Engineer: What makes this site hard for a binder?

Analyst: It asks for two things at once. The target, YceD, a large ribosomal RNA subunit accumulation protein from a Gammaproteobacterium, offers oily leucine, valine and proline surface right beside a cluster of acids, with a few basic residues mixed in. A binder needs greasy side chains and positive charge, each in the right place. Everything we say about structure or binding here is computed; none of it has been observed in an experiment.

Engineer: Here are the two chains we start from.

Target: MPVVFEIDVDPYLQARRARHIQGSIAVAKFERLVDALQRDEGDVEVDIDFSSGARGRPQFQLAVKATLSAECQRCLSDFNFVVSSVKTMLVVKDAAAIENVPAECEPVLVLEDELLSLMAVIEDELLLSLPAMPKHDDCQMAVDSNSYDDGDEEEELEERVNPFAVLSQLKKK
Starting binder: QSLEERYRRFLREFKELRKIISELEISEDAYKEVRRMLRIILQALREYQRKRKRRSEAELKEILKYAENQYEMIIKILASQ

Co-folded model of the target and the binder:
């Protein structure tokens, strides 16, 4: 059954047949996810339930759940964390239709002569569900005596937290 | 600047934007809107990479411009927080 997720599908056919697909996919199969985690351990549990949405547009509920491994950015030890997400996707034929997708749905663009990549949509959801800086809640850095009393190191990073000036200048070039 | 250079620069900027978003305090409503735009950018970038040898430069430029427009909208939302 994992192979079924690797086959691109016609979303209109899947919706007409109300197809329900479920299974487990190795984390190692997700190239972009592995690059972000720098780990390839574990499996992603996936549940996809197709239906027909308004005006006959394909929709599907995508549920993903995984225990992922990453390096803690504070102490540099490995840790596990859980990703769990359920989203309703609405297939649209062109970029203009994205503006009309209801707020409770997520748009997925599939051009009329193309197929839907289930692996890509699953991977996008996983990537969007990651914390940007993975860390355990309880960890301490090895140099805790050098830790962040309020006045020494953390306040100087505020300029790096305000990316708008740098990004705006790049856009103006 | 070649389209390929513009695309690769956008990939780097997008990666940095995602890191920065997690460090900012934004409202839940704004975050939901930003997350939807991030999904659209991921879709556009994937489409660009898949088609870059099979589509005209004009078509690829339109795909990339769409992703860049979403990125700019995210910046405007973040700036309003």
């Amino acid at each position: 059954m994992p192979v079924v997720f690797e086959i691109d599908v016609d979303p209109y056919l899947q919706a007409r047949r109300a197809r329900h697909i479920q299974g487990s996919i190795a984390v190692a199969k997700f190239e972009r996810l592995v690059d972000a985690l720098q780990r390839d351990e574990g499996d992603v549990e996936v549940d996809i339930d197709f239906s027909s949405g308004a005006r006959g547009r394909p929709q599907f509920q995508l549920a993903v759940k995984a225990t992922l491994s990453a390096e803690c950015q504070r102490c540099l030890s490995d840790f596990n964390f859980v990703v769990s997400s359920v989203k309703t996707m609405l297939v649209v034929k062109d970029a203009a239709a994205i503006e009309n997708v209801p707020a409770e749905c997520e748009p997925v663009l599939v051009l009329e002569d193309e197929l839907l990549s289930l692996m890509a949509v699953i991977e996008d959801e996983l990537l969007l569900s990651l914390p940007a800086m993975p860390k355990h809640d309880d960890c301490q850095m090895a140099v805790d005596s050098n830790s962040y009393d309020d006045g020494d190191e953390e306040e100087e990073l505020e300029e790096r937290v305000n990316p708008f000036a740098v990004l705006s200048q790049l856009k103006k070039k | 600047q070649s389209l390929e250079e513009r695309y690769r620069r956008f990939l780097r900027e997008f990666k940095e934007l995602r890191k920065i978003i997690s460090e900012l305090e934004i409202s839940e409503d704004a975050y939901k809107e930003v997350r939807r735009m991030l999904r659209i950018i991921l879709q556009a970038l994937r489409e660009y990479q898949r088609k870059r040898k099979r589509r005209s430069e004009a078509e690829l430029k339109e795909i990339l411009k769409y992703a860049e427009n979403q990125y700019e909208m995210i910046i405007k939302i973040l700036a309003s927080q």

Engineer: The binder is a small helical protein, and helix 2 supplies most of its contacts. The first mutant pairs R39T in helix 2 with E72K in helix 3. Is its predicted binding stronger or weaker?

Analyst: Much weaker, by prediction, so the start remains the working design. There, binder Arg39 lies against the target's Met89, Glu106 and Leu128 and forms salt bridges with Glu106 and Glu125. Glu72 has no steady contact. The mutant's placement on the target is too uncertain to read new contacts. Thr is short and uncharged, so it cannot replace those salt bridges, but the two swaps came together and the blame can't be assigned.

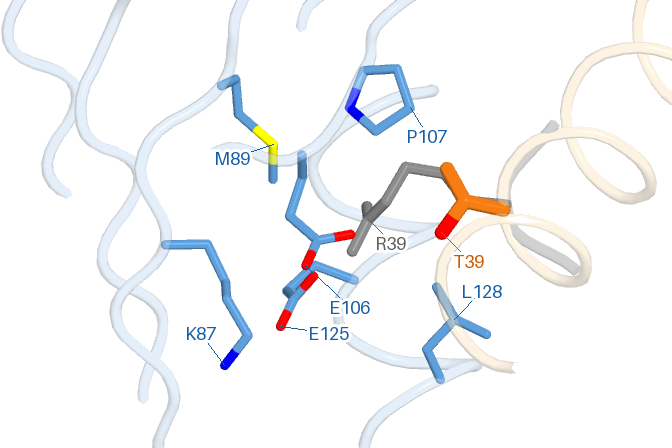
R39T on the binder, with the old side chain in gray, the new one in orange and target residues Lys87, Met89, Glu106, Pro107, Glu125 and Leu128 in blue. In every panel, a dashed line is a polar contact in that particular model; only those that persist from model to model count as bonds in the text.

Engineer: Next is E47K alone, also in helix 2. Does it reduce the predicted affinity?

Analyst: No, it is predicted to raise it, and E47K joins the working design. Glu47 sits near the target's Glu114, acid facing acid. Lys47 forms a salt bridge with Glu114, rests against Leu109 and hydrogen-bonds to that residue's backbone. The pose also shifts, and binder Arg55 gains a salt bridge with Asp113. Turning a repulsion into an attraction is the likely reason.

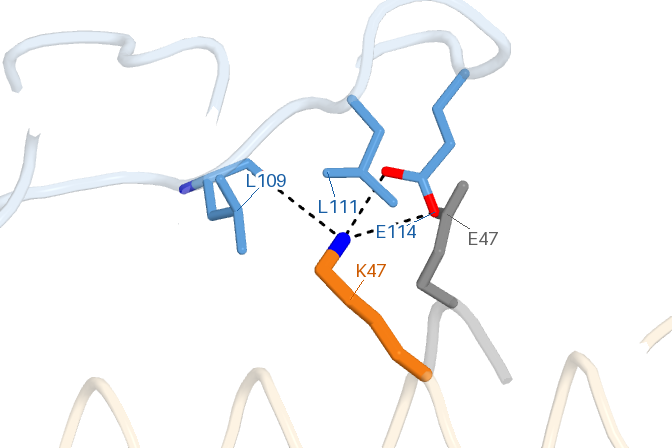
E47K on the binder, near target residues Leu109, Leu111 and Glu114.

Engineer: Now I40L and R46V, both in helix 2. How does the mutant fare against the working design?

Analyst: It is predicted to fare better, and both swaps are kept. Leu40 touches the same target residues as Ile40 did, Ile98 and Pro107. Arg46 had a salt bridge with Asp124 and contact with Ala120, but also sat close to the target's Arg32, a like charge. Val46 keeps only the Ala120 contact. Shedding that repulsion may outweigh the lost salt bridge, though no mutant separates the two swaps. The pose moves too, and Arg50 gains a hydrogen bond to Ser117.

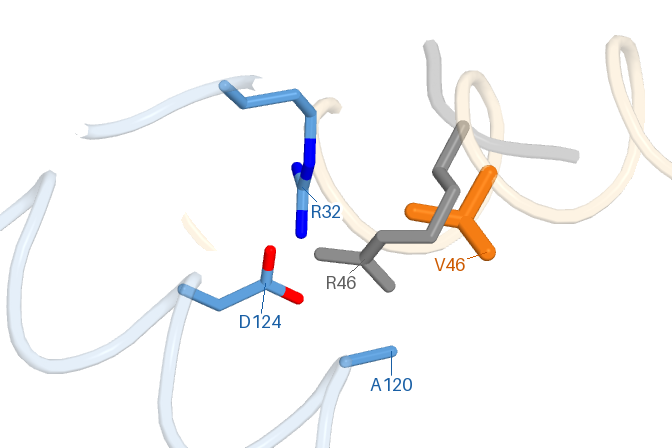
R46V on the binder, near target residues Arg32, Ala120 and Asp124.

Engineer: Say we put in F10S, in helix 1, and I75R, in helix 3. Gain, loss or no real change in predicted binding?

Analyst: A predicted gain, and both swaps carry forward. The contacts don't explain it directly: neither position holds the target steadily before or after. What changes is nearby. As the pose shifts, binder Phe14 comes to rest on Leu128 and Arg18 on Leu130, while Leu38 loses its hold on Leu128. Which swap matters is unknown.

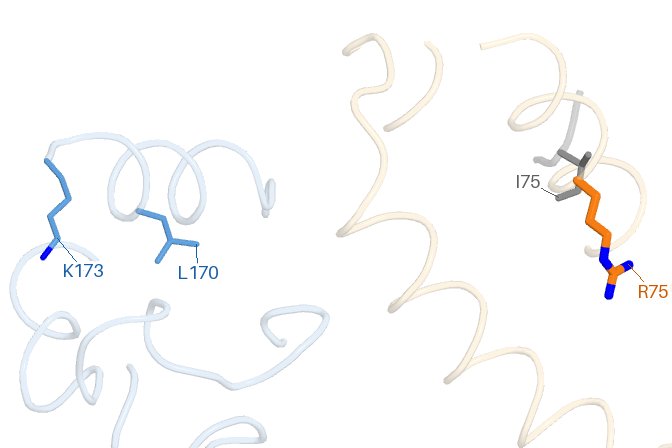
I75R on the binder, with target residues Leu170 and Lys173.

Engineer: Next, E16K in helix 1 with Y66F in helix 3. Stronger or weaker?

Analyst: Neither; predicted binding is about equal, and the working design stays. Position 16 touches nothing steadily with either residue. Tyr66 only grazes the target's Ala95 and Ile98, while Phe66 sits more firmly on Ile98. Both are aromatic, so the tyrosine hydroxyl probably contributes little here.

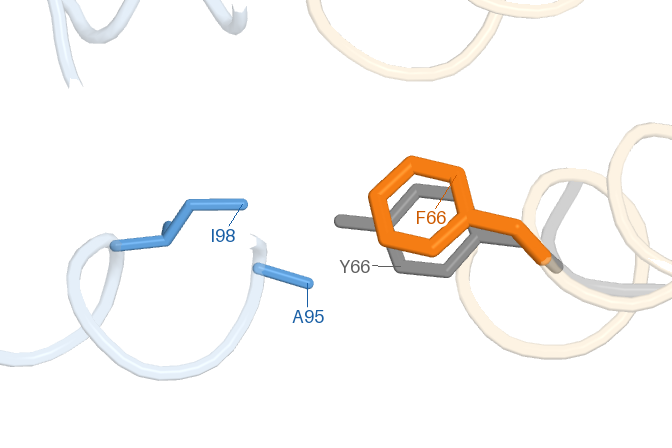
Y66F on the binder, near target residues Ala95 and Ile98.

Engineer: K19Q, alone, in helix 1. Does it reduce the predicted affinity?

Analyst: No, the prediction leaves it about as is, and the working design is unchanged. Lys19 has slight contact with the target's Ala132; Gln19 has slight contact with Ala132 and Met133. Neither neighbor is charged, so losing the positive charge plausibly costs little.

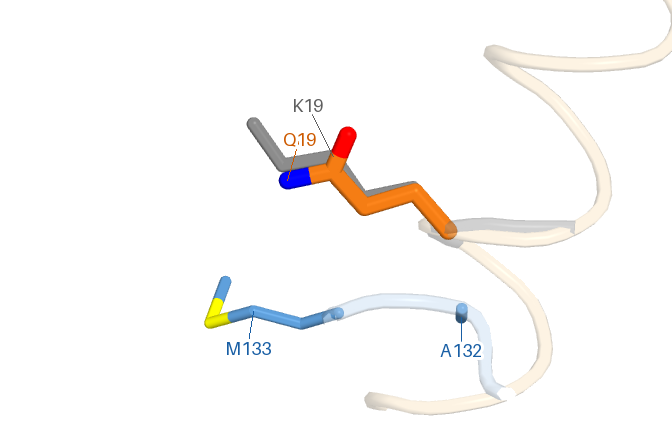
K19Q, with the old binder laid onto the new pose, near target residues Ala132 and Met133.

Engineer: R18H in helix 1 together with K47R. How does this mutant compare?

Analyst: About equally, by prediction, so neither swap is kept. Arg18 rests on the target's Leu130 and Ala132 and hydrogen-bonds to the backbone of Pro131. His18 instead lies on Leu128 and bonds to the backbones of Leu127 and Leu130. Arg47 retains Lys47's contacts and adds Leu111. The pose shifts, and Arg35 loses its salt bridge with Glu125. New and lost contacts may roughly cancel.

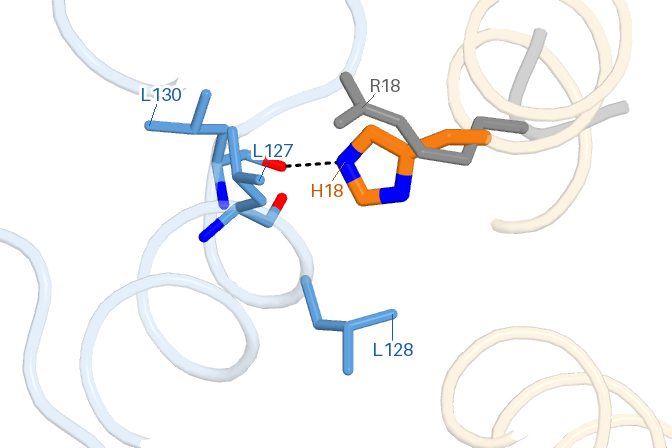
R18H, with the old binder laid onto the new pose, near target residues Leu127, Leu128 and Leu130.

Engineer: And R18H by itself: gain, loss or no real change?

Analyst: No real change is predicted, and the working design stands. His18 again trades Leu130 and Ala132 for Leu128, with a hydrogen bond to the backbone of Leu130. Arg35 again gives up its salt bridge with Glu125. Both side chains can hydrogen-bond and lie against leucine, which may be why either is tolerated.

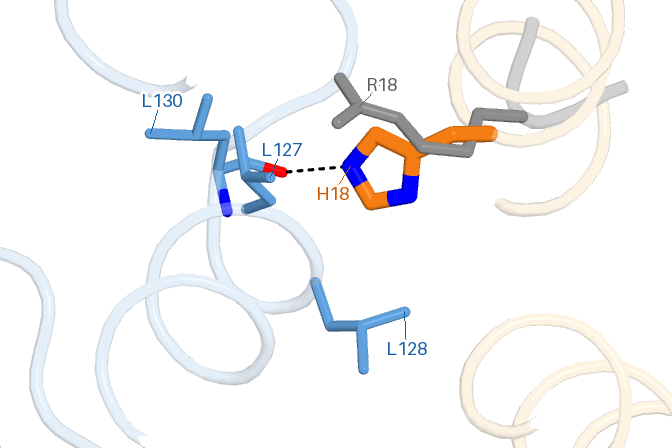
R18H as a single swap, with the old binder laid onto the new pose, near target residues Leu127, Leu128 and Leu130.

Engineer: K19Q returns, now with Q49K in helix 2. Stronger or weaker?

Analyst: Neither; the two are predicted to be about equal, and the working design is kept. Gln19 makes the same faint contacts with Ala132 and Met133. Gln49 has no steady contact, whereas Lys49 forms a salt bridge with the target's Glu31. That extra bridge brings no visible benefit, perhaps because it is exposed to water, where such pairs often add little.

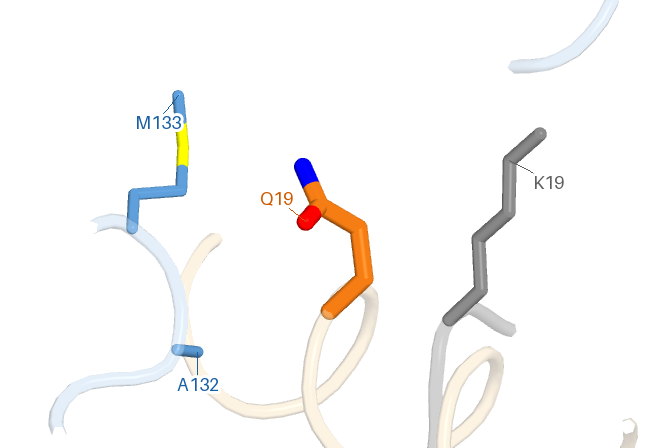
K19Q from the paired mutant, near target residues Ala132 and Met133.

Engineer: K15V in helix 1, with K47R. Does the pair reduce the predicted affinity?

Analyst: No, it is predicted to leave it as is, so neither swap is adopted. Position 15 has no steady contact either way. Arg47 keeps the salt bridge with Glu114 and the hydrogen bond to the backbone of Leu109, and reaches Leu111 as well. Since both residues are positive, the key charge pairing survives.

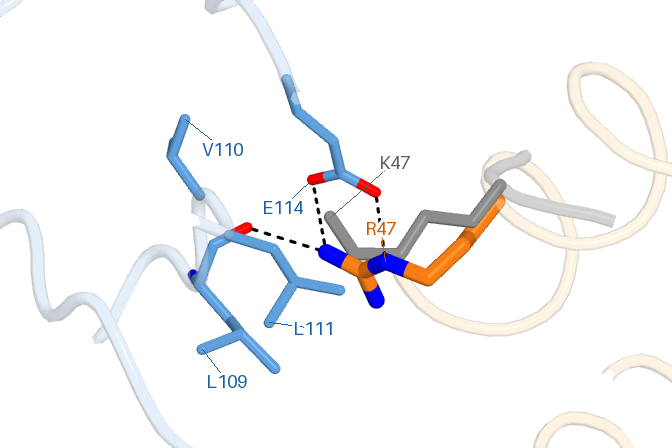
K47R on the binder, near target residues Leu109, Val110, Leu111 and Glu114.

Engineer: K15V again, this time with Y66F. How does it fare?

Analyst: About equally, in the prediction, and the working design remains. Val15 still touches nothing steadily, and Phe66 again settles on the target's Ile98. Arg36 loses its contact with Val101, without a visible penalty.

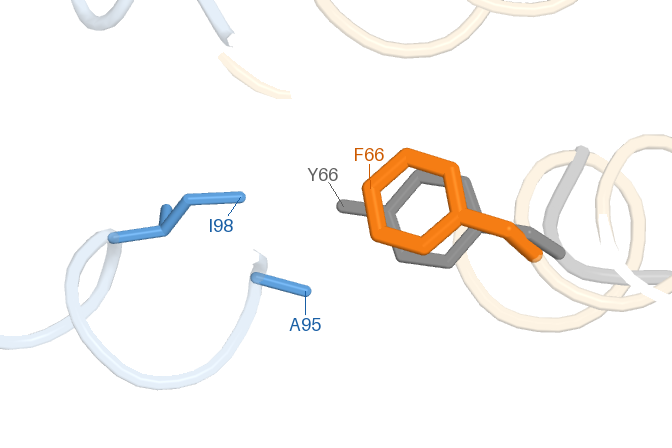
Y66F from the pair with K15V, near target residues Ala95 and Ile98.

Engineer: K47R with nothing else changed. Gain, loss or no real change?

Analyst: No real change is predicted, so Lys47 stays. Arg47 preserves the salt bridge with Glu114 and the bond to Leu109's backbone, and adds contact with Leu111. This isolates the swap: at position 47, either basic residue appears to serve.

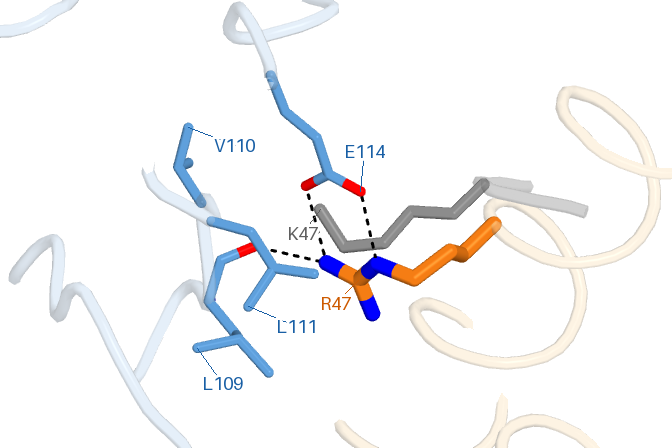
K47R as a single swap, near target residues Leu109, Val110, Leu111 and Glu114.

Engineer: L38M, in helix 2. Stronger or weaker?

Analyst: Neither; predicted binding is about equal, and Leu38 stays. Both residues make only faint contact with the target's Leu128. They are similar in size and both nonpolar, which fits the result. The pose does shift, costing Arg35 its salt bridge with Glu125 and its hydrogen bond to Ser129.

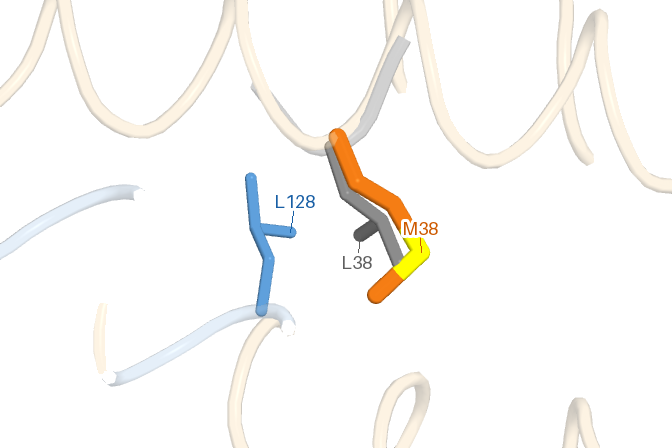
L38M on the binder, near target residue Leu128.

Engineer: K32R and R39A, both in helix 2. Does this mutant lose predicted affinity?

Analyst: No, the prediction leaves it as is, and the working design is unchanged. The contacts alone would suggest a loss. Arg39 gives up salt bridges with Glu106 and Glu125, and Ala39 only brushes Leu128. Position 32 has no steady contact before or after. So missing salt bridges alone don't account for the R39T and E72K result, although that pair was tried in the starting design.

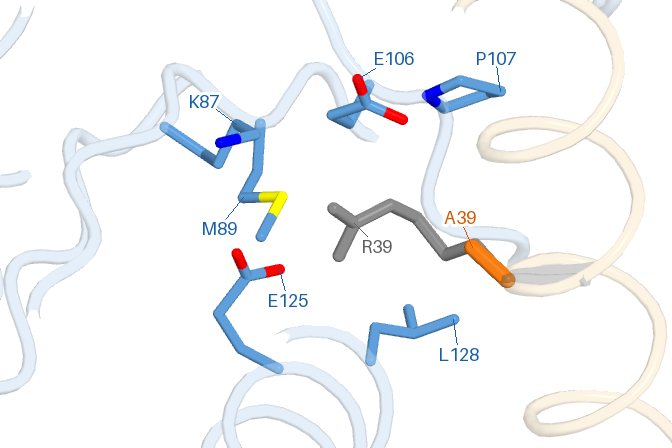
R39A on the binder, near target residues Lys87, Met89, Glu106, Pro107, Glu125 and Leu128.

Engineer: E25F, in a loop, with L38M. How does it compare?

Analyst: About equally, by prediction, so neither is kept. Glu25 has no steady contact. Phe25 reaches the target's Lys172 and forms a backbone-to-backbone hydrogen bond with Leu170. Met38 rests on Leu128, while Arg35 again loses its bridge to Glu125. The added loop contacts bring no visible gain.

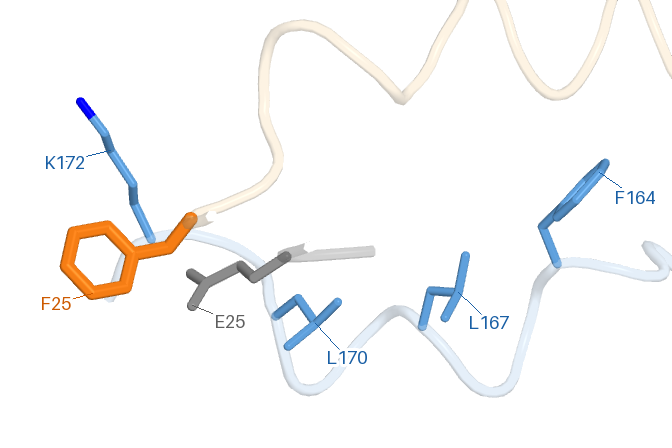
E25F on the binder, near target residues Phe164, Leu167, Leu170 and Lys172.

Engineer: Say we put in L42N and K51L, both in helix 2. Gain, loss or no real change?

Analyst: A large predicted loss, and the working design stays. Leu42 lies against the target's Asp124, Leu127 and Leu128. Asn42 hydrogen-bonds to Arg32 and Asp124 but abandons both leucines. Leu51 drops Lys51's salt bridge with Glu114. Each swap puts the wrong polarity beside its neighbors, a plausible cause, but their shares can't be separated.

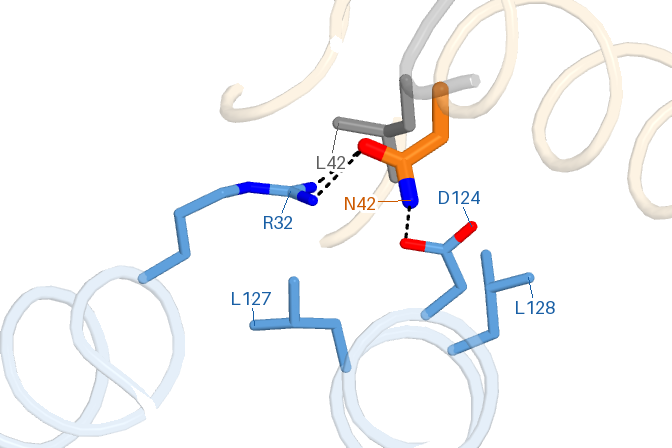
L42N on the binder, near target residues Arg32, Asp124, Leu127 and Leu128.

Engineer: Which design comes out on top?

Analyst: The working design carrying E47K, I40L, R46V, F10S and I75R. It is predicted to bind far better than the start, with a confidently modelled interface.

Best design: QSLEERYRRSLREFKELRKIISELEISEDAYKEVRRMLRLILQALVKYQRKRKRRSEAELKEILKYAENQYEMIRKILASQ

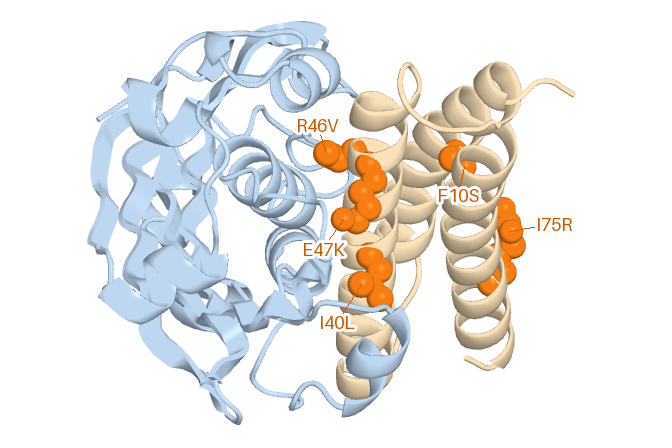
The whole final complex, with the target in pale blue, the binder in pale orange and the side chains that differ from the start as orange spheres.

Engineer: So what does this target want from a binder?

Analyst: The predictions favor a helix that is greasy on one side and basic where it meets acids. Position 47 is the clearest case: Lys or Arg suits Glu114 and Leu109, and Glu should be avoided. Position 51 also appears to favor a basic residue, and position 42 an aliphatic one against Leu127 and Leu128, though those two were only tested together.

Position 40 accepts Ile or Leu against Ile98 and Pro107. At 46, small and nonpolar Val looks better than Arg, with the caveat that I40L came alongside. Position 38 takes Leu or Met, 66 takes Tyr or Phe, and 18 takes Arg or His.

Arg35, Arg36 and Gln43 make many of the modelled polar contacts, so keeping them is sensible, but no swap tests them. Arg39 is less certain: Ala is tolerated alongside K32R, while Thr fails alongside E72K. The benefit of F10S with I75R remains unexplained. Above all, avoid acids facing the target's acids, and be wary of trading oily contacts for polar ones. An extra contact at the edge, as at 25 or 49, isn't by itself a predicted gain.